Biochemist: An exposed leucine on one strand of this target catches the eye, an oily side chain available for a partner to cover. The target is a WYL domain-containing protein from Bacillales, and the binder is a nanobody.

Target sequence: MKYILRKHMEEKVPLEIIYLSEQGKITQRKIQVLEIYPGHIHAFCFLRQTKRTFKMNNILSARLIKAKYDQSG

Starting nanobody: QVQLQESGGGLVQAGGSLRLSCAASGSTFSIIYLGWYRQAPGKEREQVAGITWNGYTIYADSVKGRFTISRDNDTVYLQMNSLKPEDTAVYYCAAYAVSYRGELILKEYWGQGTQVTVSS

Structure prediction before any mutation:
């Protein structure tokens, strides 16, 4: 997890995550990490259009969104 | 594609125990999380317990200390101890899987449900 967060912030590319809520809901989100702490992060969530706290253990998958040709569909 | 086969439901007296199983097959390498959910008549479906493929577990407050989730390869178990009448519900197994096709794709798969009935 720390490697992908570091790469996200260094390369300034969006981060896509699969997140487990405290109520057991699984969601897919695009985020911009703002601060990294032991056990959690503060990030802007593009889905909610607001800052949120994400627990590290609840981030089930993460992927850098790499640049590619802009294709619709 | 992921297929889920549930087993272990039934009728039990209050204070008793049951062990539910959820066997996953197919493209199981893509599974990141498997959860047990339950729905009683007239109520919304709620999470009971879940396990990540790296072993992190989560429990609903109402079952903490009584239920234990565990995984052995592609089979996930829910040990239910000290059962109460309010635990009566249809219990569903659900698996969440990810793949990549130019973007991260999340898929969810559900079992058929198994009835758990706890008599007083």
């Amino acid at each position: 997890m720390k490697y992908i967060l570091r790469k996200h912030m260094e390369e300034k590319v969006p981060l896509e995550i699969i997140y487990l809520s405290e109520q057991g809901k699984i969601t897919q989100r695009k985020i911009q990490v703002l601060e990294i702490y032991p056990g959690h992060i503060h990030a802007f969530c593009f889905l909610r259009q607001t800052k949120r706290t994400f627990k590290m253990n609840n981030i089930l998958s993460a992927r850098l969104i790499k640049a590619k040709y802009d294709q619709s569909g | 594609q992921v297929q889920l086969q549930e087993s272990g439901g039934g009728l039990v007296q209050a204070g008793g125990s049951l062990r539910l199983s959820c066997a996953a097959s197919g493209s199981t390498f893509s599974i990141i999380y498997l959860g047990w959910y339950r729905q009683a008549p007239g109520k919304e479906r709620e999470q009971v317990a879940g396990i990540t493929w790296n072993g992190y577990t989560i429990y609903a407050d109402s079952v903490k200390g009584r239920f234990t989730i565990s995984r052995d390869n592609d089979t996930v178990y829910l040990q239910m101890n000290s059962l109460k009448p309010e635990d009566t519900a249809v219990y569903y197994c659900a698996a969440y899987a990810v793949s990549y096709r130019g973007e991260l794709i999340l898929k969810e798969y559900w079992g058929q449900g198994t009835q758990v009935t706890v008599s007083s």

How do the two meet?

Structural biologist: Every structure and outcome here is a computed prediction, and none comes from a measurement. Numbering runs sequentially along each chain, without an antibody scheme. Your leucine is target L60, part of a hydrophobic surface with I18, L20 and I26. The binder covers it with I32 and Y33 from CDR1, T52 and I58 from CDR2, and Y96, L104 and L106 from CDR3.

Biochemist: What happens with Y56F in CDR2, plus V98P and Y100F in CDR3?

Structural biologist: The modelled interaction gets weaker than in the starting design. Originally, binder Y56 rests against target N57, V98 grazes target I18 and S61, and Y100 hydrogen-bonds to target R63. Phenylalanine lacks tyrosine's hydroxyl and proline restricts the backbone. Either might matter, but this design cannot be placed reliably on the target.

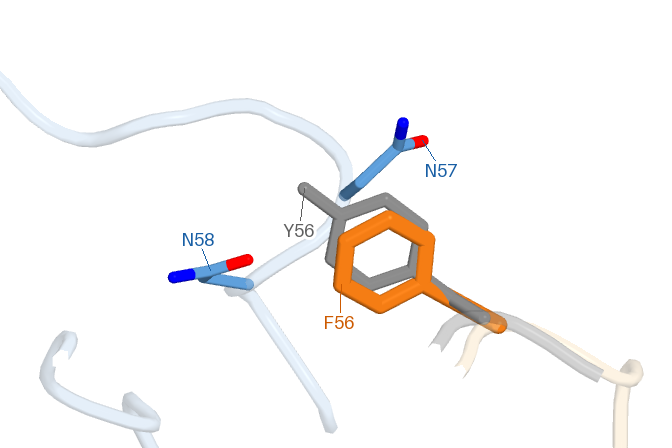
Y56F beside target N57 and N58, with the old side chain gray, the new one orange and target residues blue. Throughout, dashed lines are the polar contacts of just the one model drawn; the discussion ignores those that don't recur across predictions.

Biochemist: And Y56F paired with V98Q?

Structural biologist: That pair is predicted to destabilize the complex greatly. Glutamine brings a polar amide where valine brushes target I18, which may be a poor match. With no dependable pose, I cannot separate that from the change beside target N57.

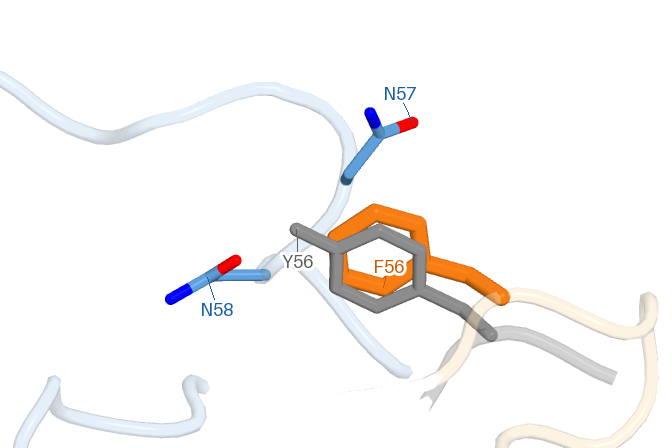
The Y56F replacement near target N57 and N58.

Biochemist: What about arginines, Y56R together with G102R in CDR3?

Structural biologist: Predicted binding is essentially unchanged, so the starting design remains the current lead. Binder R56 still lies against target N57 and adds hydrogen bonds to its backbone and to target N58. Position 102 trades a glancing contact with target K68 for a backbone hydrogen bond to target R63. However, binder T52 leaves target L60 and Y100 loses its packing against R63, perhaps offsetting the gains.

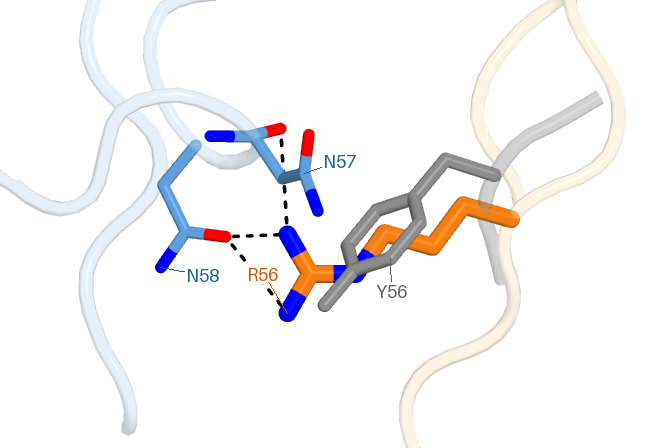
Y56R with target N57 and N58.

Biochemist: Suppose G102R comes with L106F, also in CDR3.

Structural biologist: That design is predicted to bind far more weakly, and its placement is uncertain. Binder L106 ordinarily fits against target I18 and I26. Since G102R is tolerated alongside Y56R, I suspect the rigid phenyl ring, though it is not tested alone.

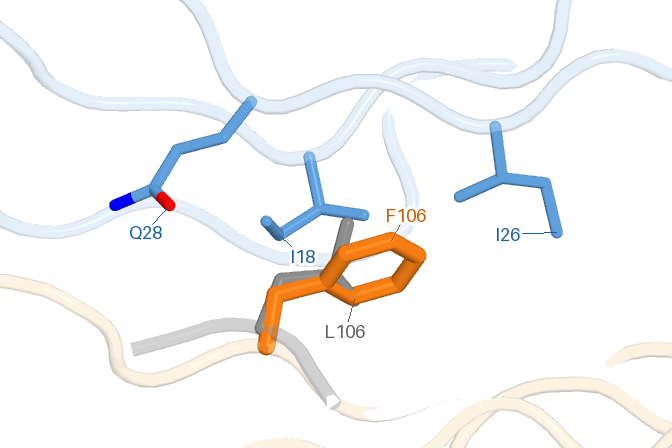
L106F alongside target I18, I26 and Q28.

Biochemist: How do I58L in CDR2 and E103N in CDR3 fare?

Structural biologist: They are predicted to destabilize the complex. In the current lead, I58 touches target L20 and E22, while E103 has no lasting partner. Leucine branches farther from the backbone than isoleucine and could fit differently, but there is no trustworthy pose to check.

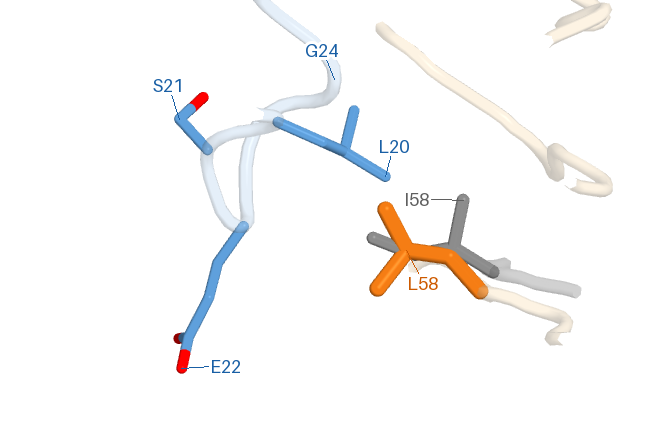
I58L with target L20, S21, E22 and G24.

Biochemist: Take N54K and I58V in CDR2, with L104M in CDR3.

Structural biologist: The modelled interaction gets stronger, and this becomes the current lead. Binder M104 keeps leucine's contacts with target E16 and I18 and its backbone hydrogen bond to Q28, while also reaching target A62 and R63. A longer, flexible side chain plausibly follows this surface better. Binder V58 retains target L20 but releases E22, K54 has no steady partner, and Y100 gains a hydrogen bond to target S61. All three replacements carry forward and share the credit.

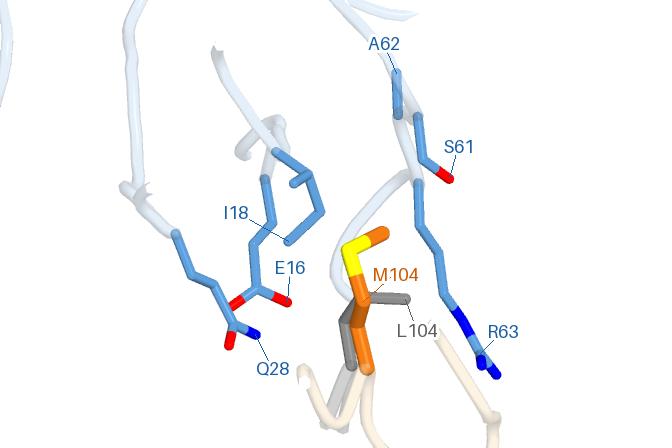
L104M among target E16, I18, Q28, S61, A62 and R63.

Biochemist: On that background, what do Y56F and Y96R do?

Structural biologist: Predicted binding becomes much weaker. Binder Y96 lays its ring against target I26, and a charged arginine is probably a poor substitute there. No reliable pose emerges, as with the other designs containing Y56F, so both replacements are suspects.

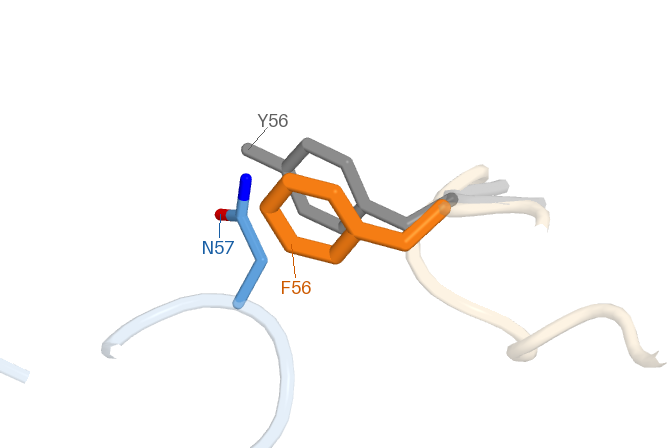
Y56F near target N57, with the variant laid onto the earlier design's pose.

Biochemist: Then consider I32Q, Y96F and E103Y.

Structural biologist: This set is predicted to destabilize the complex. Binder I32 sits against target I18 and L60, whereas Q32 only skims L60. F96 preserves the contact with target I26, and position 103 merely shifts a faint touch from target R63 to E16. Lost hydrophobic packing at 32 seems the likeliest cause.

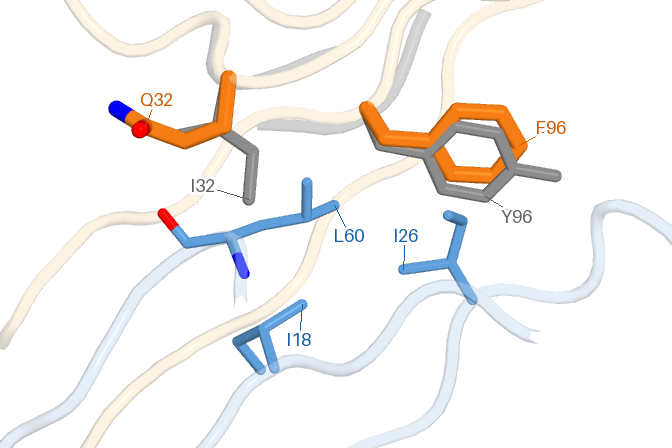
I32Q and Y96F with target I18, I26 and L60.

Biochemist: What about Y96W with V98A?

Structural biologist: The modelled interaction holds about level, and the current lead stays. Tryptophan meets target I26 as tyrosine does, and alanine, like valine, just brushes target I18. Binder M104 gains packing against target Q28 while L106 loses target I26. Position 96 apparently has room for a larger ring, at least alongside A98.

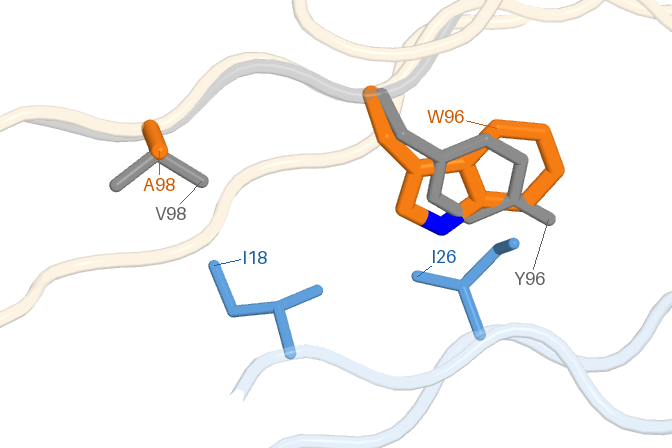
Y96W and V98A beside target I18 and I26.

Biochemist: And Y33F in CDR1 combined with Y56V?

Structural biologist: This design is predicted to bind more tightly and takes over as the current lead. Binder F33 keeps target L20 and I26 but gives up L60, while binder W53 now settles against L60 and hydrogen-bonds to its backbone. V56 maintains the contact with target N57. In the framework, Q47 takes over from Y37 in bonding to the backbone of target G24. The smaller side chains may together let CDR2 seat more closely.

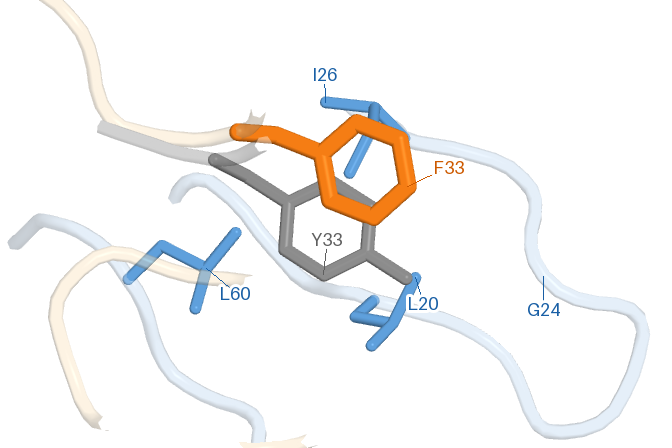
Y33F with target L20, G24, I26 and L60.

Biochemist: From there, how do V58I, G102N and M104V behave?

Structural biologist: The modelled interaction weakens. Binder V104 cannot reach target S61 and A62 as methionine does in the current lead, and N102 loses glycine's backbone hydrogen bond to target R63. Position 58 touches target L20 and G24 either way, which points toward the CDR3 replacements.

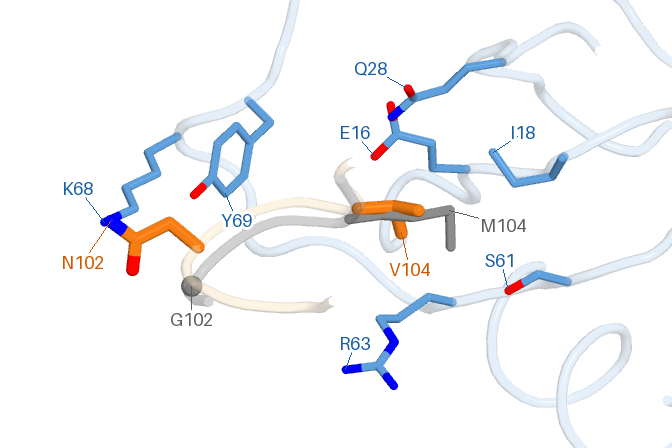
M104V and G102N amid target E16, I18, Q28, S61, R63, K68 and Y69.

Biochemist: What follows from T52N and Y100W?

Structural biologist: They are predicted to destabilize the complex severely. Binder T52 nestles against target L60, but the more polar asparagine only grazes it and N57. W100 still leans on target R63, yet lacks tyrosine's hydrogen bond to target S61. Binder W53 also loses its L60 packing, and K54 and Q47 lose bonds to the target backbone, suggesting a disturbance that spreads.

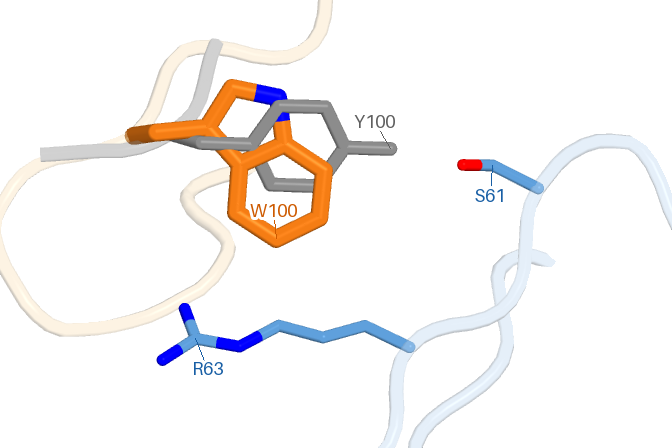
Y100W next to target S61 and R63.

Biochemist: How about F33L, E103K and L106M?

Structural biologist: The design is predicted to bind much more weakly. Binder L33 holds target I26 but no longer spans to L20. Positions 102 and 103 both lose backbone hydrogen bonds to target R63, possibly because lysine brings like charge near that arginine. M106 keeps leucine's partners, target I18 and I26, so it is the less obvious suspect.

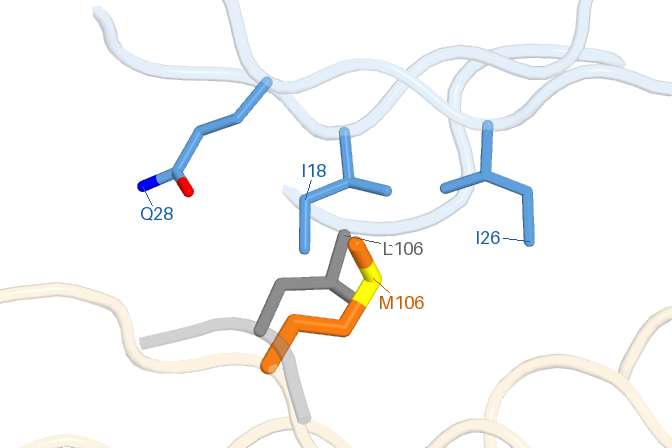
L106M with target I18, I26 and Q28.

Biochemist: What do V58G, Y96F and E103D give?

Structural biologist: A far weaker modelled interaction, without a credible pose. Glycine removes the side chain that meets target L20 and G24, which probably costs packing. The subtler replacements, at 96 beside target I26 and at 103 beside target R63, may contribute too.

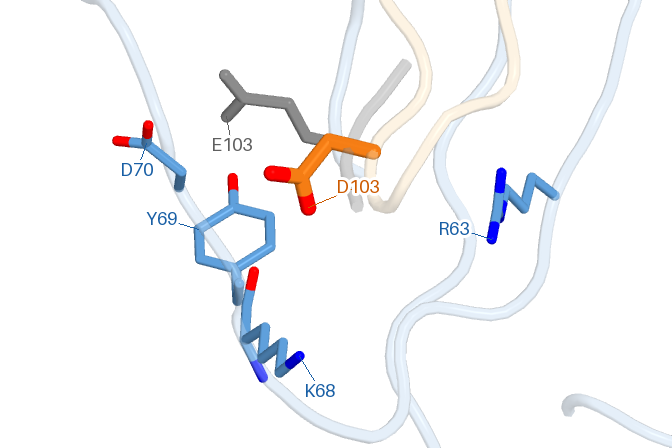
E103D near target R63, K68, Y69 and D70.

Biochemist: And if E103D accompanies F33G?

Structural biologist: The pair is predicted to destabilize the complex. Without its ring, binder position 33 loses target L20 and I26, while D103 keeps only a faint touch on target R63 in place of a backbone hydrogen bond. Binder V56 picks up L20, which may cushion the loss.

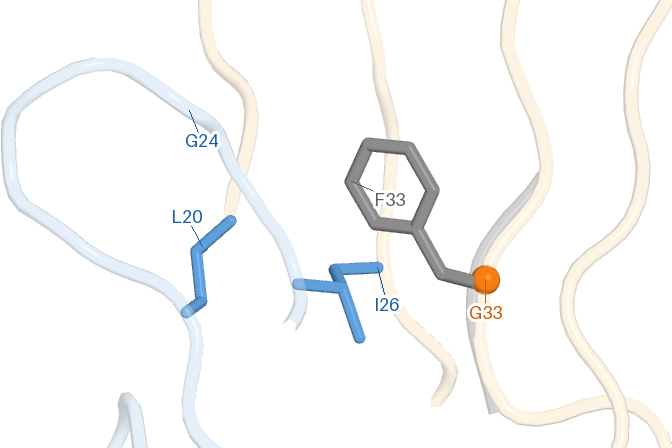
F33G beside target L20, G24 and I26.

Biochemist: What about T52S and W53Y in CDR2, with E103G?

Structural biologist: Together they are predicted to stabilize the complex, and all three enter the current lead. Binder S52 and Y53 preserve the packing against target L60, and Y53 keeps the bond to its backbone. Positions 102 and 103 lose their backbone bonds to target R63, and Y100 its packing there. In exchange, binder V56, V98 and M104 gain packing against target L20, I18 and I17, respectively. Smaller residues and a more flexible loop may allow a snugger fit, and those R63 bonds appear dispensable in this setting.

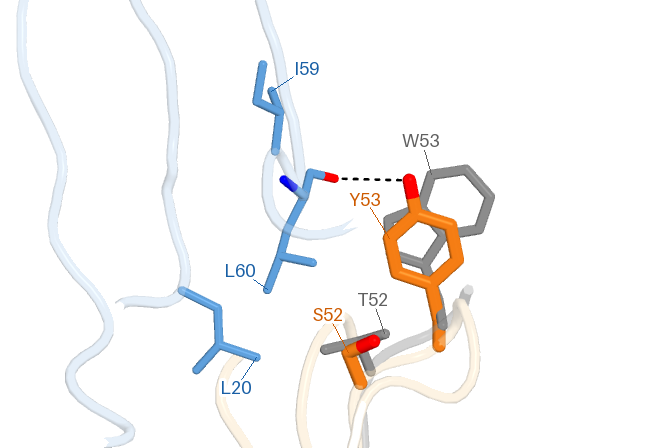
W53Y and T52S with target L20, I59 and L60.

Biochemist: How does that design respond to K54I, Y96R and Y100N?

Structural biologist: The modelled interaction gets much weaker. In the current lead, K54 lies against target N57 and hydrogen-bonds to the backbone of target M56 and I59. Isoleucine has no side-chain donor, arginine removes the ring on target I26, and asparagine may fall short of target S61. These are inferences, since the new pose is unreliable.

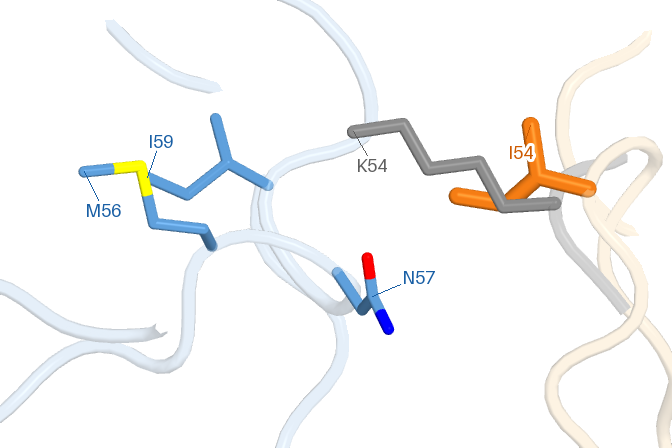
K54I near target M56, N57 and I59, with the variant laid onto the earlier design's pose.

Biochemist: And I32V, V56L and V98F?

Structural biologist: They are predicted to destabilize the complex greatly, leaving its arrangement uncertain. In the current lead, I32 contacts target I18 and L60, V56 contacts target L20 and N57, and V98 meets target I18. All remain hydrophobic, so shape is the likely issue: valine could leave a gap, while leucine and phenylalanine could crowd their neighbours.

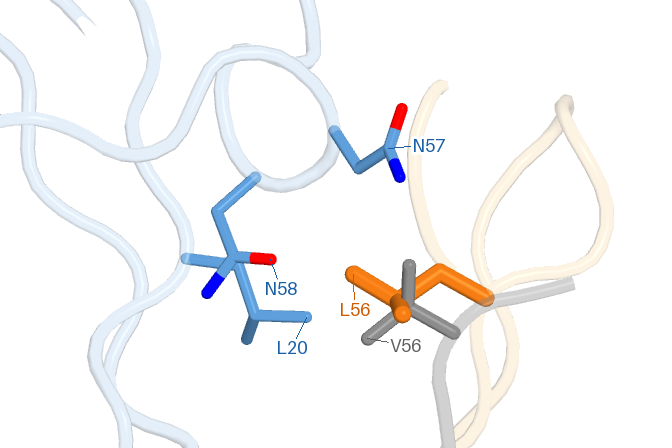
V56L with target L20, N57 and N58.

Biochemist: Which design comes out best overall?

Structural biologist: The one carrying Y33F, T52S, W53Y, N54K, Y56V, I58V, E103G and L104M. It is predicted to bind far more tightly than the starting nanobody, and its interface is modelled with confidence.

Final sequence: QVQLQESGGGLVQAGGSLRLSCAASGSTFSIIFLGWYRQAPGKEREQVAGISYKGVTVYADSVKGRFTISRDNDTVYLQMNSLKPEDTAVYYCAAYAVSYRGGMILKEYWGQGTQVTVSS

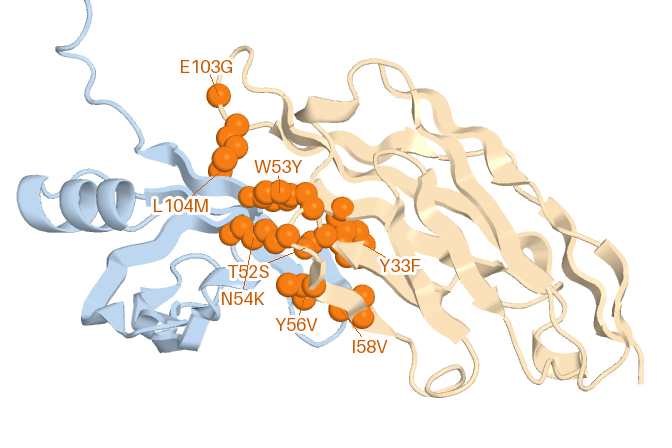
The whole final complex, with the target pale blue, the binder pale orange and side chains that differ from the start as orange spheres.

Biochemist: So what does this target want from a binder?

Structural biologist: The predictions favor closely fitted hydrophobic cover for target I18, L20, I26 and L60. On the binder, that means isoleucine at 32, aromatic rings at 33, 53 and 96, compact valines at 56, 58 and 98, and leucine at 106. A flexible methionine at 104 stretches from target E16 to R63 while its backbone bonds to target Q28. Small residues at 52 and 103 suit the best design.

Around that core, the models favor hydrogen bonds from binder Q47, Y53 and K54 to the target backbone, and from Y100 to target S61. Extra hydrogen bonds do not necessarily help when packing is lost in return.

They disfavor designs that put glutamine at 32 or arginine at 96, remove the ring at 33 or the side chain at 58, shorten 104, replace Y100, or add bulky rings at 98 or 106. Because the replacements come in groups, each preference is an inference, but together they point to preserving the hydrophobic cover and matching each side chain to the space available.